The target is an ABM domain-containing protein from a Desulfobacteraceae bacterium: MTVKILIKRQFKDGALKDAHEMLTQARINAMGFKGYISSETLSGCDNPNKVNVLSLWQNKEAWDLYAKSDVRKENENKYANVLENPTEYETFILGMQM

The starting binder is a nanobody, numbered sequentially along its chain: QVQLVESGGGLVQAGGSLRLSCTASGYTSDILLMAWYRQAPGKERELVAAINRYGNTDYADSVKGRFTISRDNTKNTVSLQMDSLKPEDTAVYYCNAKRAPSGSYYVENFWGQGTQVTVSS

Here is the predicted structure of the unmutated complex.
């Protein structure tokens, strides 16, 4: 069942160049996994340091494999110091459940 | 094992065009992403463009609108059309393939030998 992952990040002031690098590398890494479909990057209208990504995957298992991968963990660790707090996640299915 | 064979580099004047090509061979069934990276002297290797098997693309900001990546999944071939070339595009260009076999947490990276692109003023 297709899932959408809301990936929530709050960057420290002055870190948007690093944020761009982090998100670019994360997207490239995700594109290499079976089941990746697309992602959208969203900036807070009143807070440019609030940057969310909506990531669309063929199923939850595909996302879980990527999320637990070395490349995902390494990228999060590399940029941990430019985040106000650790990255947060919310998982959704498309449509309403019956 | 995956092998990458690159072609198309060379010398070109600013404003000119080149087309790079890279073909993957070997065990290629789980290659979901192919990309081009470049490395200029004294600089770190940087992403230029990437494409997955579904046609999703990503580009470095410095090449958007000038470079186009395309992929032929039946041949596992990726091409990079480079238009409106600038001297700052001078670098060794490397083909990259990423493989993430089903059930694996590891991403395997395979690299070509690189091809020199030189853009003269």
């Amino acid at each position: 069942m297709t899932v959408k992952i809301l990936i929530k990040r709050q960057f420290k002031d002055g870190a948007l160049k690093d944020a761009h690098e982090m998100l670019t590398q994360a997207r490239i890494n995700a594109m290499g996994f079976k089941g990746y479909i697309s992602s959208e990057t969203l900036s807070g209208c009143d807070n440019p340091n609030k940057v969310n990504v909506l990531s669309l995957w063929q199923n939850k298992e595909a996302w879980d494999l990527y999320a637990k991968s070395d490349v995902r963990k390494e990228n999060e660790n590399k940029y941990a110091n430019v985040l106000e707090n650790p990255t947060e996640y919310e998982t959704f299915i498309l449509g309403m459940q019956m | 094992q995956v092998q990458l064979v690159e072609s198309g580099g060379g010398l070109v004047q600013a404003g000119g065009s080149l087309r790079l090509s890279c073909t993957a061979s070997g065990y290629t069934s789980d290659i979901l992403l192919m990309a081009w990276y470049r490395q200029a002297p004294g600089k770190e290797r940087e992403l230029v463009a990437a494409i997955n098997r579904y046609g999703n693309t990503d580009y470095a900001d410095s090449v958007k609108g000038r470079f186009t990546i395309s992929r032929d999944n039946t041949k596992n071939t990726v091409s990079l059309q480079m238009d409106s070339l600038k001297p700052e595009d001078t670098a060794v260009y490397y083909c990259n393939a990423k493989r993430a076999p089903s059930g694996s947490y590891y991403v395997e990276n395979f690299w070509g030998q690189g091809t020199q692109v030189t853009v003269s003023s």

Every structure and binding outcome described here comes from computational prediction, not from measurement.

## Candidate 1: A50->V

If A50->V in the binder's CDR2 were adopted, would it be worth keeping?

Result: No, predicted binding declines with it. The nanobody has no reliable placement on the target with either alanine or the bulkier, branched valine, so contacts cannot explain the decline. The starting design remains the parent, the best design so far, on which the next swap is made.

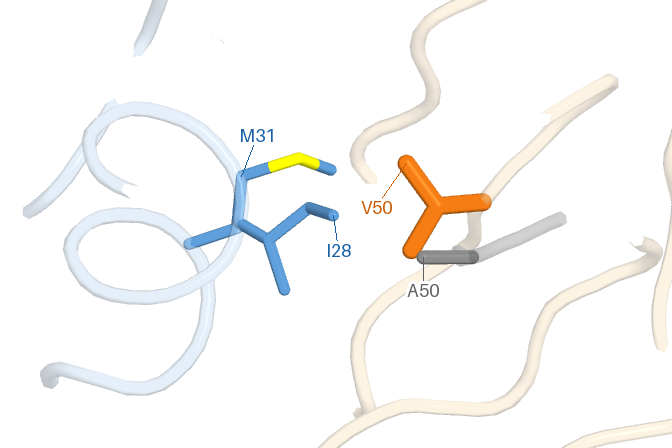
A50->V is shown with target I28 and M31, with the old side chain in gray, the new one in orange and target residues in blue. The close-ups each come from a single predicted structure, whose polar contacts are dashed; a bond that most other predictions lack is treated as absent in the text.

## Candidate 2: N56->W

Does the N56->W variant, altered in CDR2, gain or lose affinity for the target?

Result: It is predicted to lose affinity. A large aromatic side chain replaces a small polar amide, but the binding mode stays uncertain, and the loss cannot be traced to any contact. The swap is dropped.

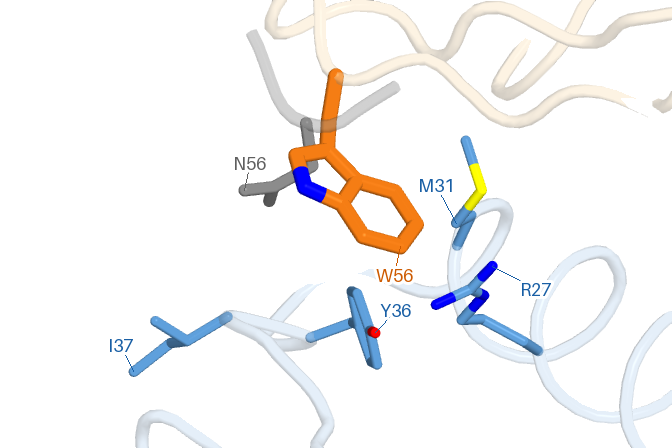
N56->W is shown with target R27, M31, Y36 and I37.

## Candidate 3: Y106->K

Is the Y106->K variant, altered in CDR3, worse at binding than the parent?

Result: No, it is predicted to be better. The nanobody now settles into a defined position, with its K106 just grazing target D70. Attraction between the positive lysine and the negative aspartate may help, although so light a contact is thin evidence. This candidate becomes the parent.

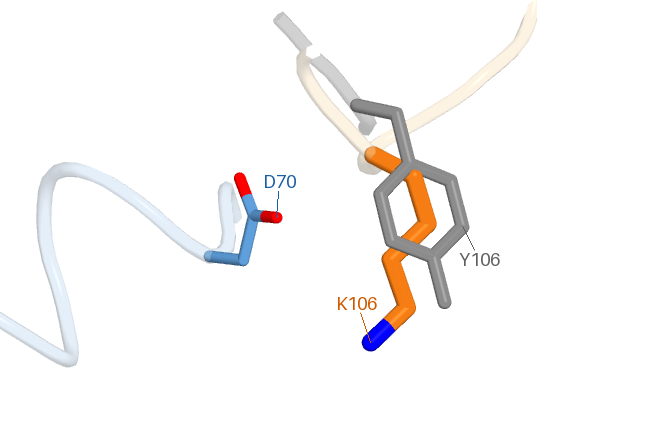
Y106->K is shown with target D70.

## Candidate 4: V107->T

Would V107->T in CDR3 be worth keeping for binding purposes?

Result: Not especially; predicted binding barely changes. Valine rests against target F33 and V71. Threonine, similar in shape but carrying a hydroxyl, keeps the V71 contact, loses F33 and hydrogen bonds to target D70 through side chain and backbone. Packing against target M31 also passes from binder D58 to binder N52. The gains and losses may cancel, and the parent keeps V107.

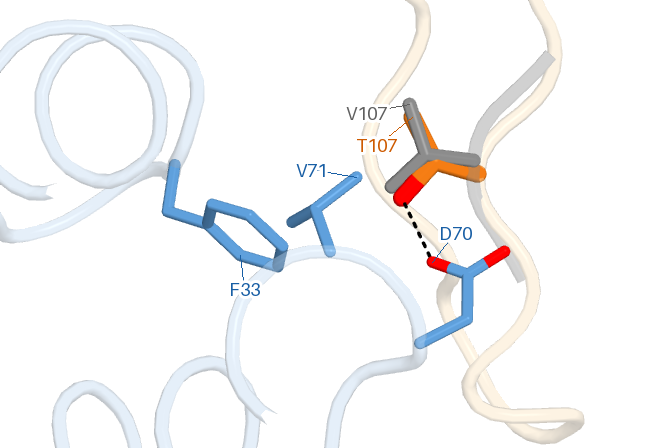
V107->T is shown with target F33, D70 and V71.

## Candidate 5: L33->Y

Does the binder gain or lose affinity with L33->Y in CDR1?

Result: It loses a great deal of predicted affinity. The parent's leucine lies against I28, M31 and G32 on a target helix, a largely nonpolar surface. With tyrosine, no dependable complex emerges. The longer ring and its polar tip probably fit this patch poorly, and L33 stays.

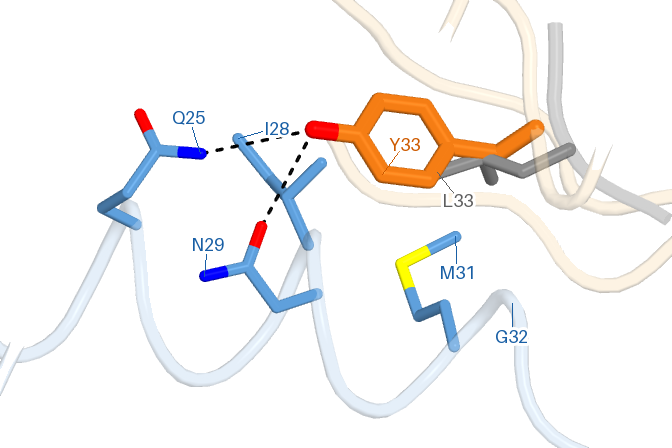
L33->Y is shown with target Q25, I28, N29, M31 and G32.

## Candidate 6: Y105->W

Does Y105->W in CDR3 make a worse binder than the parent?

Result: Yes, it is computed to be worse. Tyrosine contacts target L65, K68 and S69, while its backbone hydrogen bonds to the backbone of target D70. With tryptophan, the nanobody's placement becomes uncertain. The larger ring system may be hard to accommodate there, and the swap is set aside.

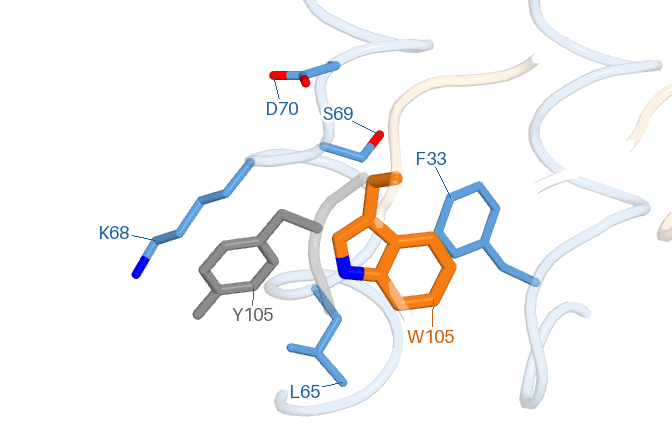
Y105->W is shown with target F33, L65, K68, S69 and D70.

## Candidate 7: L33->I

If L33->I were adopted in CDR1, would it earn its place?

Result: No, predicted binding declines sharply. Leucine's fit against target I28, M31 and G32 gives way to a complex with no settled arrangement. Isoleucine is the same size and also hydrophobic, but branches closer to the backbone, which suggests that shape matters here. The parent is unchanged.

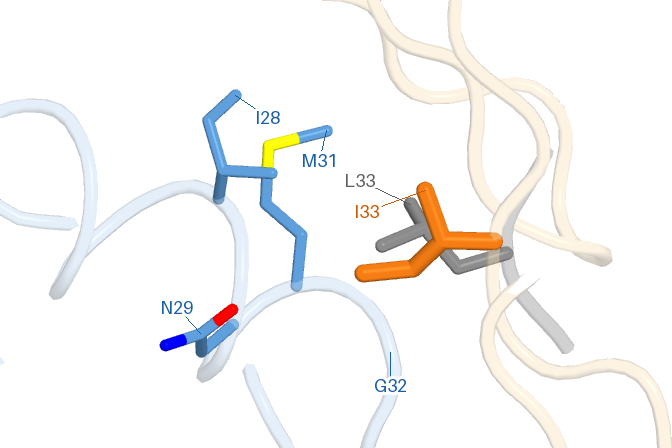
L33->I is shown with target I28, N29, M31 and G32.

## Candidate 8: Y105->F

Does affinity rise or fall with Y105->F in CDR3?

Result: Predicted affinity falls. Phenylalanine retains the ring that meets target L65, K68 and S69 in the parent, yet the nanobody no longer docks reliably. Only the hydroxyl is removed, and the bond to target D70 uses the backbone, so the contacts do not explain the loss. Y105 is retained.

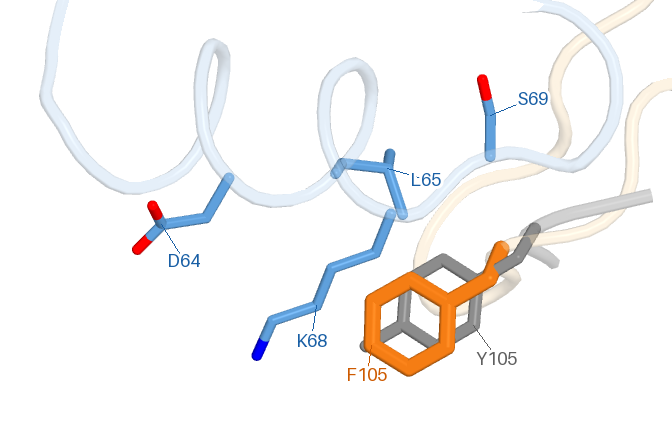
Y105->F is shown with target D64, L65, K68 and S69.

## Candidate 9: L32->N/N56->L

Is L32->N/N56->L, which alters CDR1 and CDR2, worse at binding than the parent?

Result: No, it is modelled as better. Binder L32 leans on target G32 and F33; asparagine gives up F33 but stays against G32 and hydrogen bonds to its backbone. Binder N56 only brushes target M31, Y36 and I37, whereas leucine packs against M31 and Y36.

An amide plausibly suits exposed backbone, and leucine suits nonpolar neighbours, but the swaps arrive together and neither can take the credit alone. Both enter the parent.

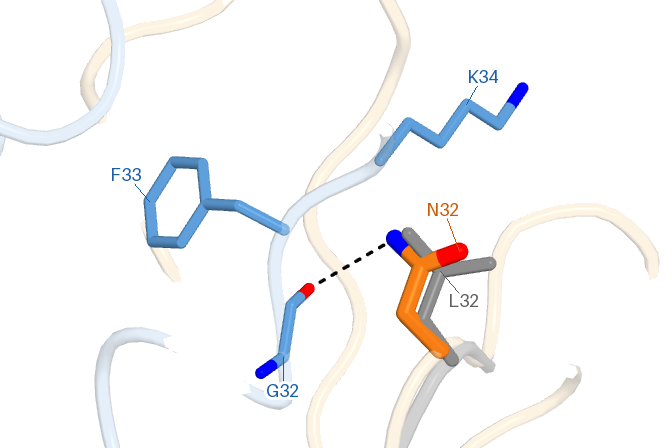
L32->N is shown with target G32, F33 and K34.

## Candidate 10: Y105->L

Would Y105->L in CDR3 be worth adopting?

Result: Not especially; computed binding is about the same. Like tyrosine, leucine lies against target L65 and K68 and keeps the backbone hydrogen bond with target D70. In this parent, at least, the position seems to need neither a ring nor a hydroxyl. The swap is not carried forward.

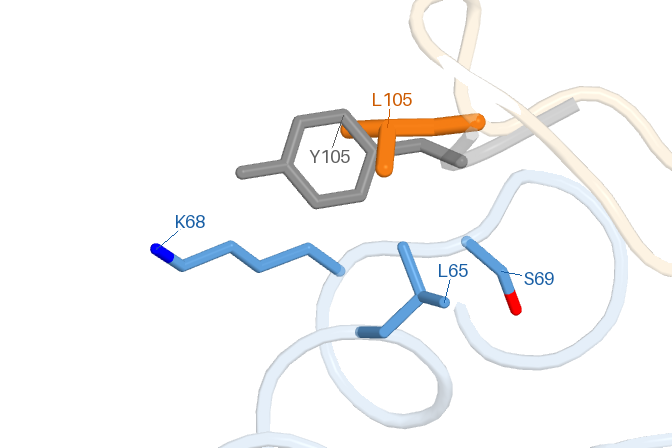
Y105->L is shown with target L65, K68 and S69.

## Candidate 11: L33->G

Does the L33->G variant in CDR1 gain or lose affinity?

Result: It is expected to lose affinity. Leucine covers target I28 and M31, while glycine, having no side chain, only skims target G32. Binder A50 now meets target I28, apparently without making up for the missing nonpolar contact. The parent keeps L33.

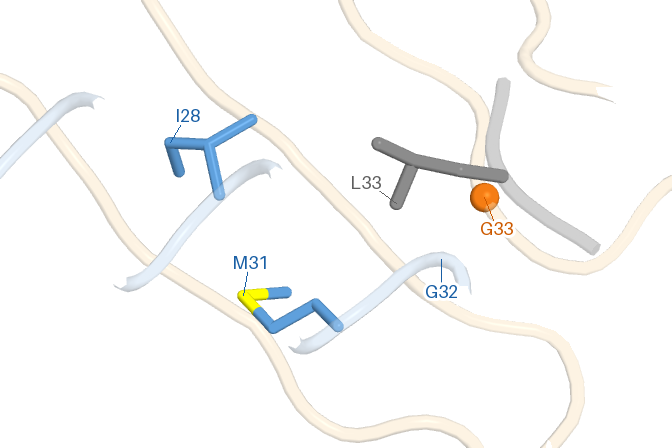
L33->G is shown with target I28, M31 and G32.

## Candidate 12: K106->E

Is the K106->E variant in CDR3 a worse binder than the parent?

Result: Yes, it is predicted to be far worse. Where lysine lightly touches target D70, glutamate brings a negative charge close to another. The backbone hydrogen bonds from binder Y105 and V107 to D70 also disappear, suggesting that repulsion dislodges the neighbouring stretch of loop. Even a lightly contacting position can be sensitive to charge. K106 stays.

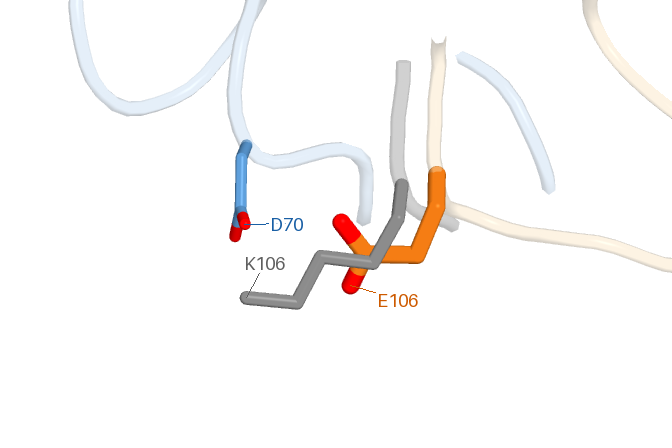
K106->E is shown with target D70.

## Candidate 13: K98->R

If K98->R were adopted in CDR3, would it be worth keeping?

Result: Yes, predicted binding improves greatly. Lysine has no consistent partner on the target, whereas arginine hydrogen bonds to target N29. Both are positive, so arginine's reach and its broad hydrogen-bonding tip are the likely difference.

Elsewhere, binder N32 gains a hydrogen bond to the backbone of target F33 and binder A100 settles against target K34, while binder L33 loses its packing with target I28. This candidate becomes the parent.

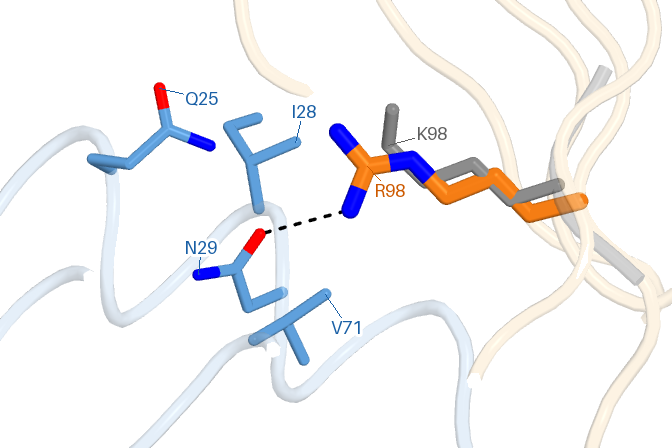
K98->R is shown with target Q25, I28, N29 and V71.

## Candidate 14: A50->G

Does the binder gain or lose affinity with A50->G in CDR2?

Result: It gains predicted affinity. Alanine and glycine both make only glancing contact with target I28 and M31, so the differences lie elsewhere. Binder L33 regains target I28, and in the binder's framework Y37 hydrogen bonds to target Q25 and L47 meets target T24. Lost are a salt bridge from binder D30 to target K34 and the bond from binder N32 to target F33.

Removing a methyl group may let the target helix sit closer, which would also fit the decline with valine. G50 is carried forward.

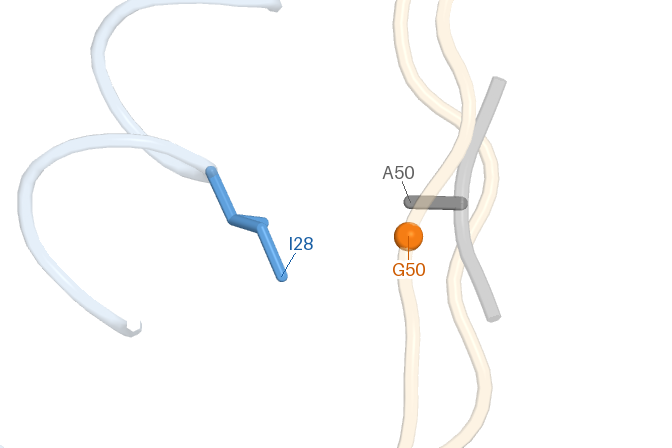
A50->G is shown with target I28.

## Candidate 15: N32->D/S104->P

Is N32->D/S104->P, which alters CDR1 and CDR3, worse at binding than the parent?

Result: No, it is predicted to be roughly equivalent. Aspartate stays against target G32 but trades asparagine's hydrogen bonds to the backbone of target M31 and G32 for a salt bridge with target K34. Proline gives up serine's faint contact with target L65. Binder L33, D58 and A100 gain packing with target G32, R27 and F33, respectively. The effects of the two swaps cannot be separated, and neither is kept.

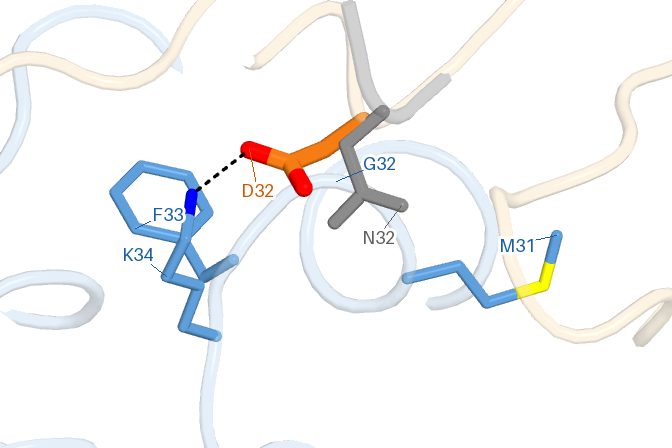
N32->D is shown with target M31, G32, F33 and K34.

## Candidate 16: N32->G

Would N32->G in CDR1 be worth keeping?

Result: No, modelled binding declines with it. Asparagine sits against target G32 and hydrogen bonds to the backbone of target M31 and G32, while glycine scarcely reaches either. Binder D58 gains packing with target R27, but the position probably needs a side chain that engages the end of this helix. N32 stays.

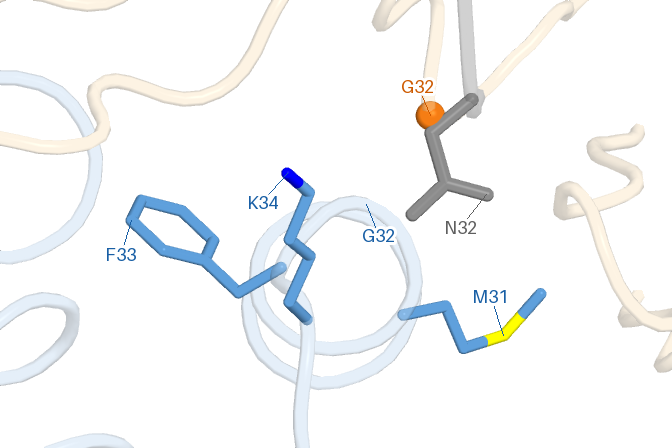
N32->G is shown with target M31, G32, F33 and K34.

## Candidate 17: Y105->R

Does the Y105->R variant in CDR3 gain or lose affinity?

Result: It is predicted to lose affinity. Arginine preserves the backbone bond with target D70 and the contact with target K68, and binder D58 gains packing with target R27. However, arginine loses target L65 and puts positive charge near target K68 and K73. Repulsion and reduced nonpolar contact are plausible causes, and the parent stands.

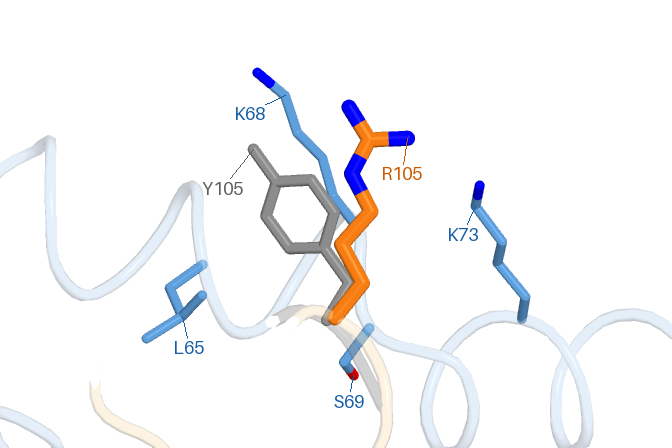
Y105->R is shown with target L65, K68, S69 and K73.

## What the target wants

The best design overall is candidate 14, carrying L32->N/A50->G/N56->L/K98->R/Y106->K. It is predicted to bind far better than the starting nanobody, with a confidently modelled interface.

Its sequence is: QVQLVESGGGLVQAGGSLRLSCTASGYTSDINLMAWYRQAPGKERELVAGINRYGLTDYADSVKGRFTISRDNTKNTVSLQMDSLKPEDTAVYYCNARRAPSGSYKVENFWGQGTQVTVSS

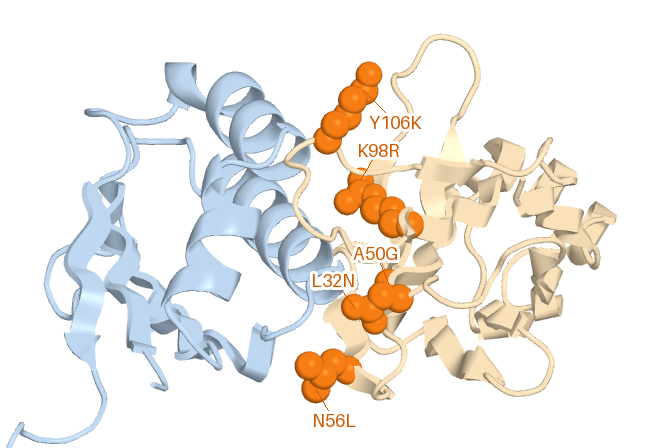
The whole final complex is shown with the target in pale blue, the binder in pale orange and the side chains that differ from the start as orange spheres.

Along the target helix bearing I28 and M31, the predictions favor close nonpolar packing surrounded by polar contacts. Binder L33, L47 and L56 supply packing, with glycine at 50 apparently leaving room. Arginine at 98, the largest single improvement, reaches target N29. Binder N32 and N52 hydrogen bond to the target backbone, though N32 and L56 are only shown to improve on their starting residues as a pair. Binder T57 and D58 hold target R27, while binder Y37 and D61 bond to target Q25 and H20, respectively; no swap tests these positions.

Around target D70, the predictions favor backbone hydrogen bonds from binder positions 105 and 107, with lysine between them. Tyrosine or leucine serves at 105, against target L65 and K68, and valine or threonine at 107, against target V71.

In the binder, they most strongly disfavor glutamate at 106 and tyrosine or isoleucine at 33. They also argue against glycine at 32 or 33, valine at 50, tryptophan at 56, and tryptophan, phenylalanine or arginine at 105.